The starting design was an antibody Fv modeled against an antibiotic biosynthesis monooxygenase from Oceanidesulfovibrio, with its loops resting on a helical face and a neighboring strand. Residues are numbered sequentially along each chain.

Target: MVMSDDAVIVLAMLTFKNGLPREVRDFLPELVAKTRAEAGCIRYVPHLPSENDSKLYFHEEWENATALEKHAASEHLKKFRELAAPHLVDGKSDVTLWRAIA

Starting design: VH: QVQLPESGPRLVKPSETLSLTCSVSGESIDLDYKKWTWIRQHPGKGLEWIGNIPYWFLTVYSPSLKTRLTISIDTSKNQFYLRLNSATAADTAVYYCARREIKFEDDDDDITVKVVWGQGTTVTVSS VL: DIVMTQSPLSLPVTPGEPASISCRSSQSLVESSGYNLLDWYLQKPGQSPQLLIYLGSNRASGVPDRFSGSGSGTYFTLKISRVEAEDVGVYYCMQPTLTLSTFGQGTKVEIK

The predicted pose of the binder on its target:
């Protein structure tokens, strides 16, 4: 695999007050399809816990910081934020940046 | 037009907490991808980056201040804040808030960067 | 930490003459996209700083074309082709990465 030292790994956790809202669930295929089509998107995978739908977990990888910032400004992510925000515990998400160790 | 006035006490006693507010007008900070930043400038010295908070992304602090520093947001007031605990005379400075935005053009790889600075507020740490 | 080192720290100029300021980073600022993550700012006397150049070489809106930025990786230059009296102030380079930002020490440009 040809990966640059610039690669940015994002782990993002969203926790919902009353489980995954239908409008968020219904938009996820569009969010994922459009995000994976972005230049510099290496990985973009949402997950649910195996036993419930109280959380949504994104595993993301971007070629560089500029690619991630372009994604952050995208219309499809803005739409997702608008759909999700009213349903989030404390109105926020837990987003962290990582690097590969192996 | 985006404006970022800074406010807070101009005199802080040693060992107390330095607390400042950046009031944002002309845009919302609660769903933005923009970097909302604190910078300071000691008397007669250069600019020192303190930290920034993107609302949905990782808050980043200067390593030298990290143990004393908190940057936070109140989205209902469209404000973000600086708290610097255990103030000393070395914290005397002009404090600026700023916002750096990367705009991506529809039509290829062109990007534009826009930066707005507040006017700055002087904080003196003295007995 | 990425250290940003400017040279010179003080630059007396005569209006109409060119000026050049350098900035060296302790780590490469070019990313795989080809962008150089390096801004230049000017702080005029008594004012807040203002953006002049972003991403190594792009002039910010409203900045006169006598200002130009160049360089890549670890070494960057700001040039003023013909200095005007309004160009006095302190010039800073700054690296704006996602995780940690740093300013150079500043270069004071003043009339001889």
């Amino acid at each position: 695999m040809v990966m640059s030292d610039d690669a940015v790994i994002v782990l993002a956790m969203l926790t919902f007050k009353n489980g995954l809202p239908r409008e968020v669930r219904d938009f996820l295929p569009e969010l994922v399809a459009k995000t994976r089509a972005e230049a510099g998107c290496i990985r973009y995978v949402p997950h649910l816990p195996s036993e419930n739908d109280s959380k949504l977990y994104f595993h993301e990888e971007w070629e560089n910081a500029t690619a991630l910032e372009k994604h952050a400004a995208s219309e499809h992510l803005k739409k997702f934020r608008e759909l999700a925000a009213p349903h989030l515990v404390d109105g926020k998400s837990d987003v962290t940046l990582w690097r590969a160790i192996a | 037009q985006v404006q970022l006035p800074e406010s807070g006490p101009r005199l802080v006693k040693p060992s107390e907490t330095l607390s400042l507010t950046c009031s944002v007008s002309g845009e919302s900070i609660d769903l933005d991808y923009k970097k909302w930043t604190w910078i300071r400038q000691h008397p007669g010295k250069g600019l020192e980056w303190i930290g920034n908070i993107p609302y949905w992304f990782l808050t980043v602090y200067s390593p030298s201040l990290k143990t004393r520093l908190t940057i936070s947001i109140d989205t209902s007031k469209n404000q973000f804040y600086l708290r610097l605990n255990s103030a000393t005379a070395a914290d005397t400075a002009v404090y600026y808030c700023a916002r750096r935005e990367i705009k991506f053009e529809d039509d290829d790889d062109d990007i534009t960067v826009k930066v707005v600075w507040g006017q700055g507020t002087t904080v003196t740490v003295s007995s | 930490d990425i250290v940003m080192t400017q040279s010179p720290l003080s630059l007396p100029v005569t209006p109409g003459e060119p000026a050049s300021i350098s900035c060296r980073s302790s780590q490469s600022l070019v990313e795989s996209s080809g962008y150089n993550l390096l801004d230049w700012y000017l702080q005029k006397p008594g004012q807040s700083p203002q953006l002049l150049i972003y991403l190594g070489s792009n002039r910010a809106s409203g900045v006169p074309d006598r200002f130009s930025g160049s360089g890549s990786g670890t070494y960057f230059t700001l040039k003023i082709s013909r200095v005007e009296a309004e160009d006095v102030g302190v010039y800073y380079c700054m690296q704006p990465t996602l995780t940690l930002s740093t300013f150079g020490q500043g270069t004071k440009v003043e009339i001889k």

Light-chain Glu31, Ser32 and Tyr35 gathered around target Asp6, Asn64 and Thr66. Heavy-chain Phe104 lay across target Glu69, Lys70 and Ala73, while heavy-chain Trp56, Phe57 and Leu58, in CDR-H2, reached target Leu88, Val95 and Leu97. All structures and outcomes here came from computation, and none was measured in an assay.

Modeling suggested that, with heavy-chain I102W/D108T, the binder lost affinity for the target. Tryptophan leaned on target Glu69 just as isoleucine had, so the extra bulk found no new partner. Position 108 made no lasting contact in either form, leaving the loss without a clear cause.

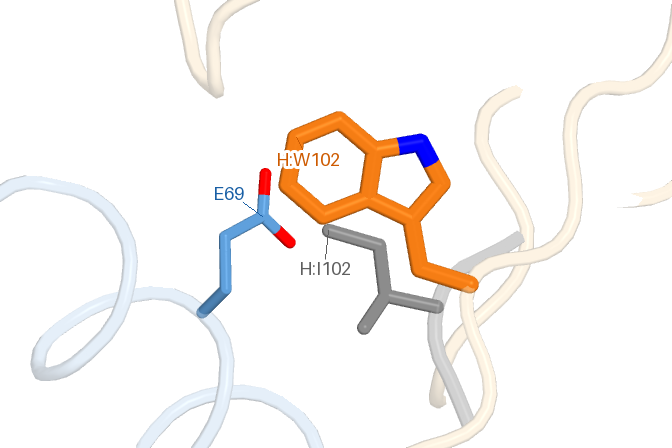
Heavy-chain I102W beside target Glu69, with the old side chain in gray, the new one in orange and the target in blue. Each close-up shows one of several predicted models, with close polar atoms joined by dashes; some don't hold up in repeat predictions, and the text doesn't count them.

When heavy-chain D32N and light-chain S33D were introduced into the starting design, predicted binding was greatly weakened. Heavy-chain Asp32 had only grazed target Arg81, and light-chain Ser33 had brushed target Asn64 and Thr66. The mutant could not be placed reliably on the target, so its contacts were unknown.

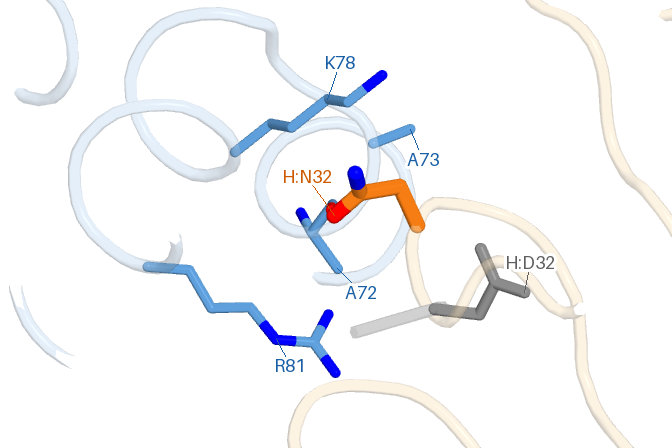
Heavy-chain D32N with target Ala72, Ala73, Lys78 and Arg81.

The model suggested that heavy-chain D32I with light-chain E31D/S33D severely hindered recognition. Again, no trustworthy pose emerged. Shortening light-chain Glu31 may have cost its hydrogen bond to target Thr66. This mutant also shared S33D with the previous one, and an added negative charge near target Asp6 and Glu63 was a plausible liability, though never tested alone.

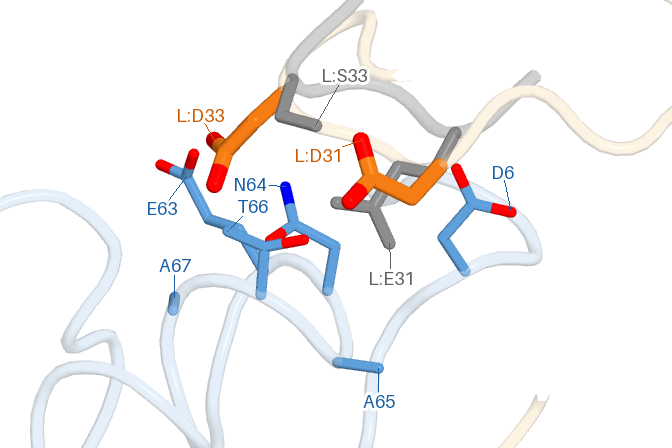
Light-chain E31D/S33D laid onto the earlier design's pose, near target Asp6, Glu63, Asn64 and Thr66.

With heavy-chain Y33T and light-chain L37F, the binder gained predicted affinity, and this mutant became the running best. Threonine kept the contact with target Ala73, suggesting that a large ring was unnecessary there. Light-chain Leu37 had hardly reached target Thr66, whereas phenylalanine settled against target Ala65. Covering that small nonpolar side chain may have helped, although either change could have been responsible.

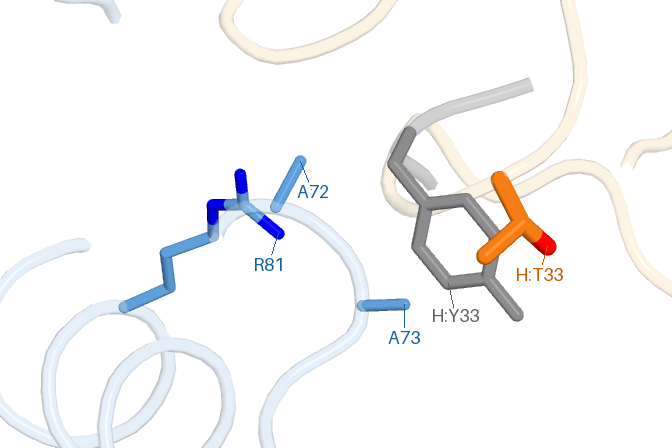
Heavy-chain Y33T with target Ala72, Ala73 and Arg81.

Adding heavy-chain L31I/F57Y to the running best left computed binding essentially unchanged, and the pair was not kept. Leu31 had no persistent contact in the running best, and neither did isoleucine. The ring at position 57 moved from target Lys92 to Leu68, and light-chain Glu31 gained a hydrogen bond to the backbone of target Ala65, with no apparent net benefit.

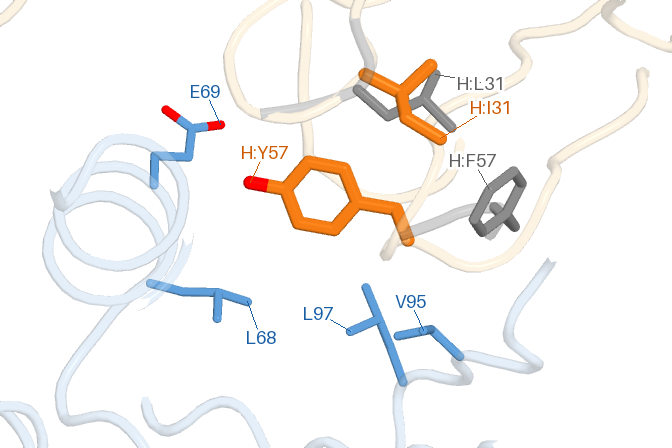
Heavy-chain L31I/F57Y, with the old binder laid onto the new pose, near target Leu68, Glu69, Val95 and Leu97.

The model indicated that heavy-chain D32G/V113I with light-chain V30L enhanced recognition, and all three were carried forward. In the running best, heavy-chain Asp32 had formed a salt bridge with target Arg81. Glycine gave this up and merely skimmed target Ala72, Ala73 and Arg81. Heavy-chain position 113 stayed out of steady contact, and light-chain position 30 still only brushed target Asp6.

The gains appeared elsewhere: heavy-chain Ile102 met target Glu69, light-chain Ser33 met target Thr66, and light-chain Glu31 hydrogen-bonded to the backbone of target Ala65. Together, the changes may have let the loops settle more favorably.

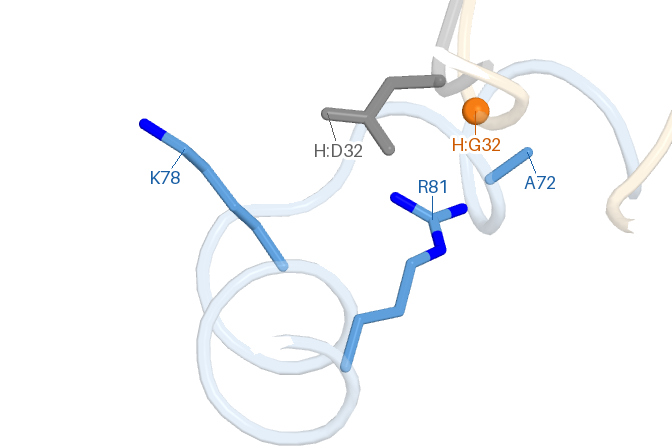
Heavy-chain D32G with target Ala72, Lys78 and Arg81.

Modeling suggested that heavy-chain G32Y/F104Y cost the binder affinity. Tyr32 rested against target Lys78 and Arg81, where glycine had made little contact. Tyr104 kept target Lys70 and Ala73 and added a hydrogen bond to the Lys70 backbone, but lost phenylalanine's contact with Glu69. That loss, or reduced flexibility at position 32, may have outweighed the additions.

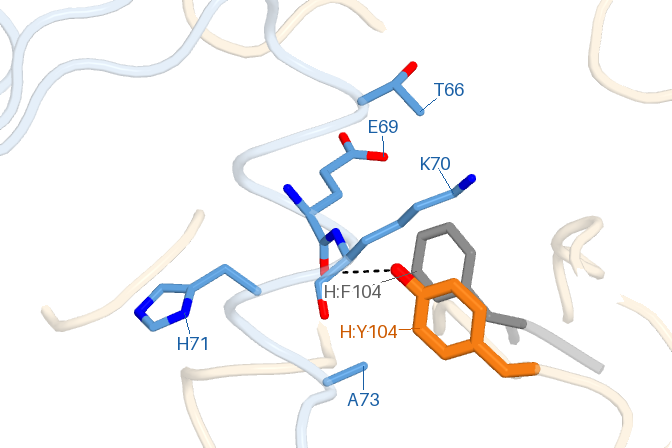
Heavy-chain F104Y with target Glu69, Lys70 and Ala73.

When heavy-chain K34Q/Y55L was introduced, predicted binding improved, giving a new running best. Neither residue at position 34 held on to the target. Leu55 kept tyrosine's contacts with target Leu68 and Ala72 but let go of Val95. Heavy-chain Trp56 gained a hydrogen bond to the backbone of target Ala72, while heavy-chain Ile102 left target Glu69. A compact hydrophobic side chain may have suited this nonpolar patch, though removing the lysine's charge could also have mattered.

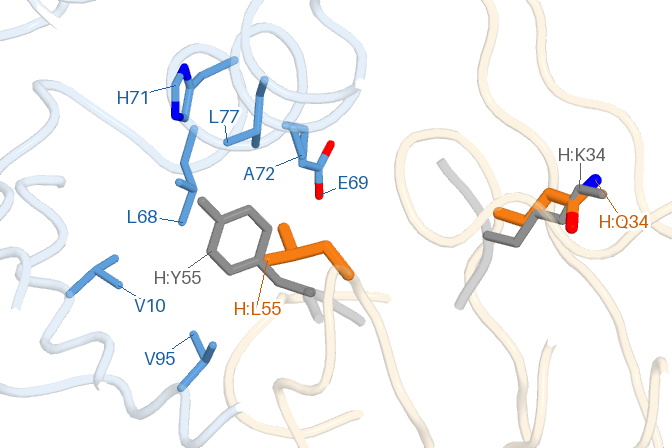
Heavy-chain K34Q/Y55L with target Leu68, Glu69, Ala72 and Val95.

The model suggested that heavy-chain W36L with light-chain L100Q hindered recognition. Neither position engaged the target steadily before or after, yet heavy-chain Leu55 lost target Ala72 and light-chain Glu31 lost target Asp6. The replaced residues may have supported the binding loops from within the antibody.

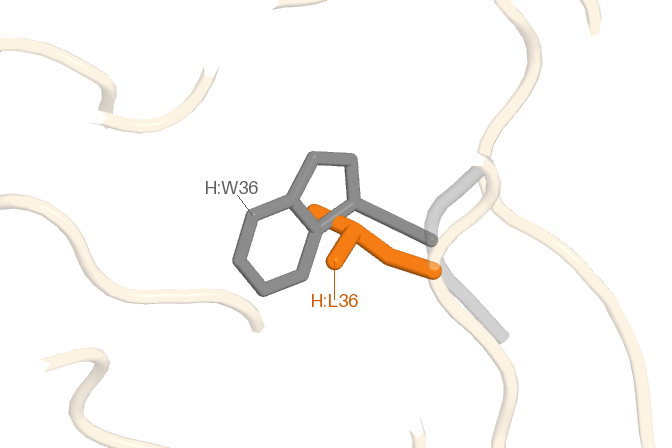
Heavy-chain W36L, with no target residue close enough to be drawn.

With heavy-chain T33V/F104L, predicted affinity fell sharply. Valine touched target Ala73 as threonine had, but Leu104 covered only target Lys70 and Ala73, giving up Glu69. Heavy-chain Asp109 lost its salt bridge to target Lys70, heavy-chain Trp56 lost its hydrogen bond to target Ala72, and heavy-chain Leu58 left target Val95. New packing elsewhere did not compensate. A broad ring at position 104 may have helped seat the antibody, although the valine could have shared the blame.

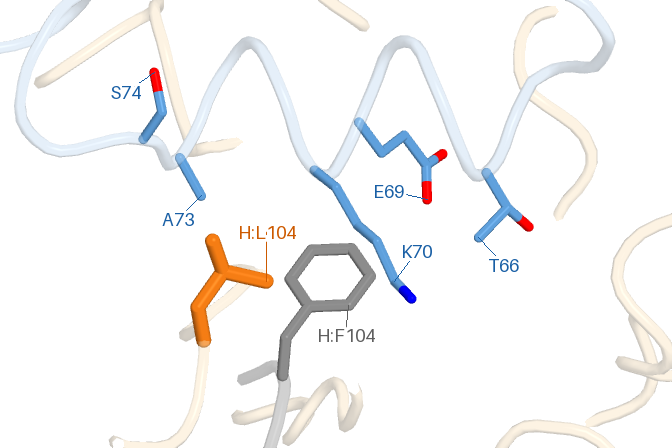
Heavy-chain F104L with target Glu69, Lys70 and Ala73.

When heavy-chain F57N and light-chain E31L entered the running best, modeled binding was much weaker. Phe57 had lain against target Arg81, Lys92 and Ser93, and asparagine traded some of that packing for hydrogen bonds to Arg81 and Ser93. Light-chain Glu31 had touched target Asp6, Asn64, Ala65 and Thr66, hydrogen-bonding to the backbones of the last two and to the Thr66 side chain. Leucine kept only Asn64. A carboxylate suits the exposed backbone NH groups at the start of a helix, so losing it was a likely contributor.

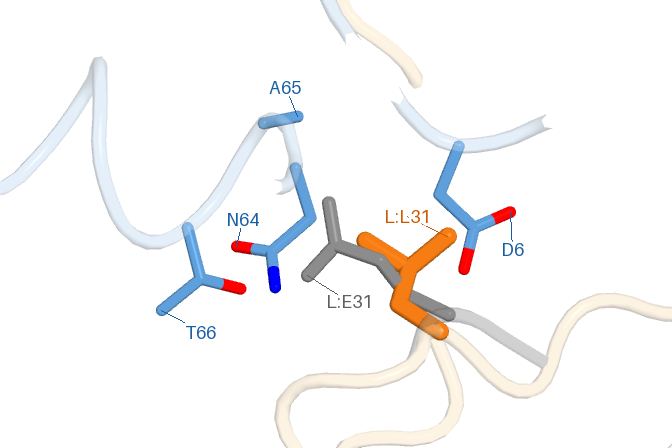
Light-chain E31L with target Asp6, Asn64, Ala65 and Thr66.

The model indicated that light-chain S28A/L98H impaired recognition. Position 28 had no stable contact either way. His98 kept leucine's contact with target Ala65 and added packing and a hydrogen bond to Glu69, which also gained a salt bridge from heavy-chain Lys35. These contacts did not explain the decline, though burying polar groups can cost more than their new bonds repay.

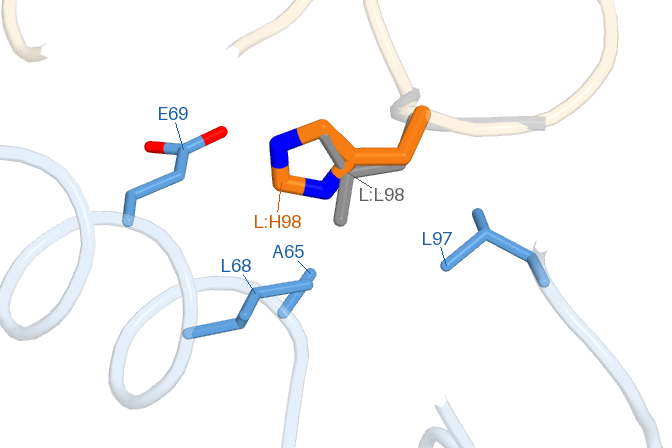
Light-chain L98H with target Ala65, Leu68, Glu69 and Leu97.

Modeling suggested that, with heavy-chain F104W and light-chain Y35I, the binder retained its affinity, and the running best stood. Tryptophan held target Glu69 and Lys70 while exchanging Ala73 for Thr66. Isoleucine met target Thr66 as tyrosine had, although light-chain Ser33 lost its hold there. The salt bridge to target Lys70 passed from heavy-chain Asp109 to Asp108, and the various trades seemed to balance.

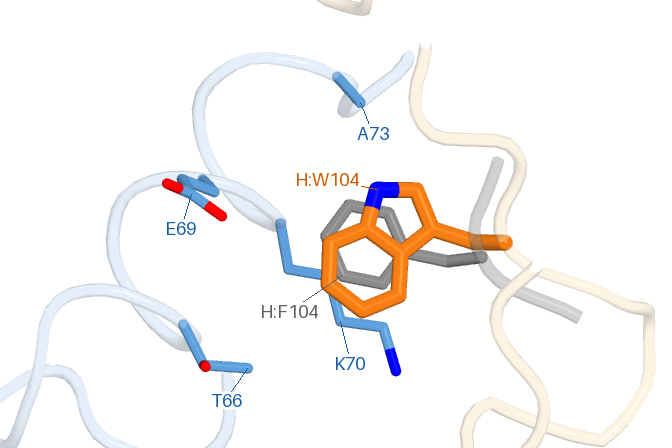
Heavy-chain F104W with target Thr66, Glu69, Lys70 and Ala73.

Introducing heavy-chain D30T and light-chain E31T weakened predicted binding. The heavy-chain change removed a salt bridge to target Lys78. On the light chain, threonine was apparently too short to reproduce glutamate's hydrogen bonds to target Ala65 and Thr66, and it only grazed Asp6. Either loss could have mattered.

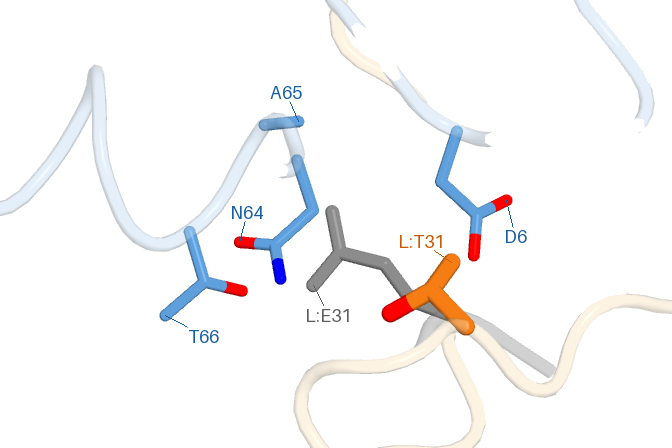
Light-chain E31T with target Asp6, Asn64, Ala65 and Thr66.

The model suggested that heavy-chain P54S/V60L enhanced recognition, and the pair was kept. Neither position made steady contact before or after, but the CDR-H2 residues between them shifted. Heavy-chain Leu55 and Trp56 both left target Ala72, with the leucine picking up target Glu69 and the tryptophan reaching target Leu14 and Leu88. The changes may have reshaped the loop so that the tryptophan exchanged a hydrogen bond for better hydrophobic burial.

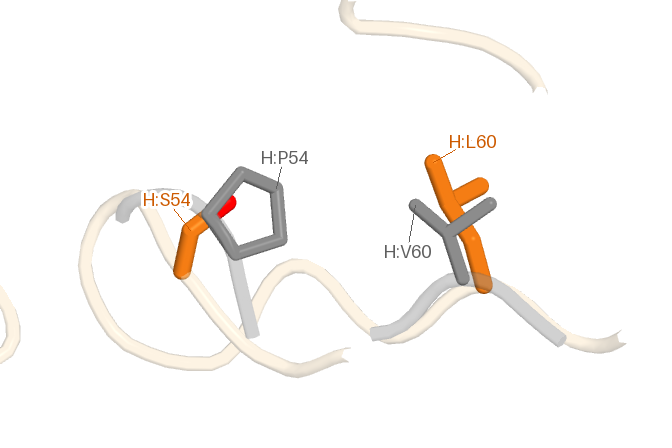
Heavy-chain P54S/V60L, with no target residue close enough to be drawn.

With heavy-chain T59V and light-chain L98V, the binder held about the same predicted affinity, and neither change was adopted. Heavy-chain position 59 remained at the fringe of target Val95. Light-chain Val98 kept target Ala65 and Glu69 and added Leu97, suggesting that a smaller aliphatic residue could do the same job.

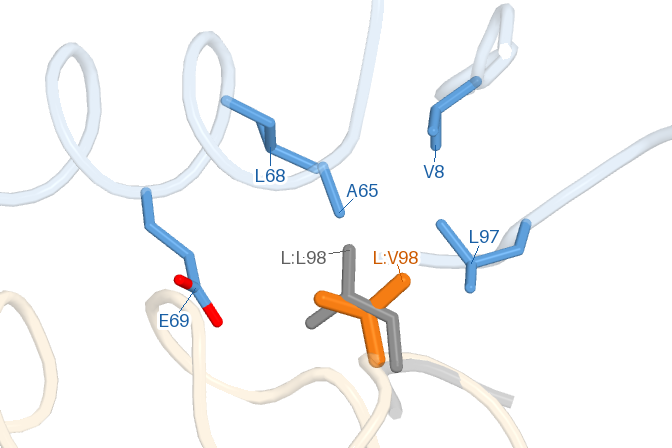
Light-chain L98V with target Ala65, Leu68, Glu69 and Leu97.

The best design overall combined heavy-chain D32G/Y33T/K34Q/P54S/Y55L/V60L/V113I with light-chain V30L/L37F. It had a confidently modeled interface and was predicted to bind far better than the start.

Final design: VH: QVQLPESGPRLVKPSETLSLTCSVSGESIDLGTQKWTWIRQHPGKGLEWIGNISLWFLTLYSPSLKTRLTISIDTSKNQFYLRLNSATAADTAVYYCARREIKFEDDDDDITIKVVWGQGTTVTVSS VL: DIVMTQSPLSLPVTPGEPASISCRSSQSLLESSGYNFLDWYLQKPGQSPQLLIYLGSNRASGVPDRFSGSGSGTYFTLKISRVEAEDVGVYYCMQPTLTLSTFGQGTKVEIK

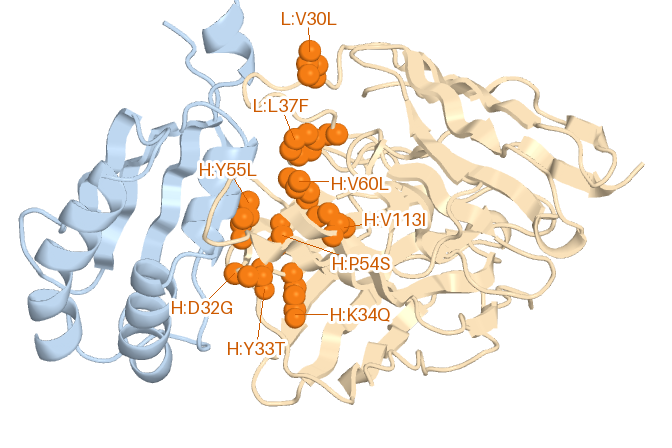
The whole final complex, with the target in pale blue, the binder in pale orange and side chains that differ from the start as orange spheres.

Against this target, the predictions favored a polar grip on the region around Asp6, Asn64, Ala65 and Thr66, supplied by light-chain Glu31, Ser32 and Ser33. Along the helix, they favored phenylalanine at heavy-chain 104 to cover target Glu69 and Lys70, with tryptophan tolerated, and aliphatic residues at heavy-chain 55 and light-chain 98. Heavy-chain Trp56, Phe57 and Leu58 provided large hydrophobic side chains for target Leu14, Leu88 and the stretch from Lys92 to Leu97. The favored designs also had small residues at heavy-chain 32 and 33, with heavy-chain Asp30 pairing with target Lys78 or Arg81.

Because changes always came in groups, the cautions remain inferences. The predictions disfavored mutants that replaced light-chain Glu31, put aspartate at light-chain 33 or histidine at light-chain 98, or placed leucine or tyrosine at heavy-chain 104. They also favored attention to residues behind the interface: keeping heavy-chain Trp36 and light-chain Leu100, and flanking the CDR-H2 contacts with heavy-chain Ser54 and Leu60.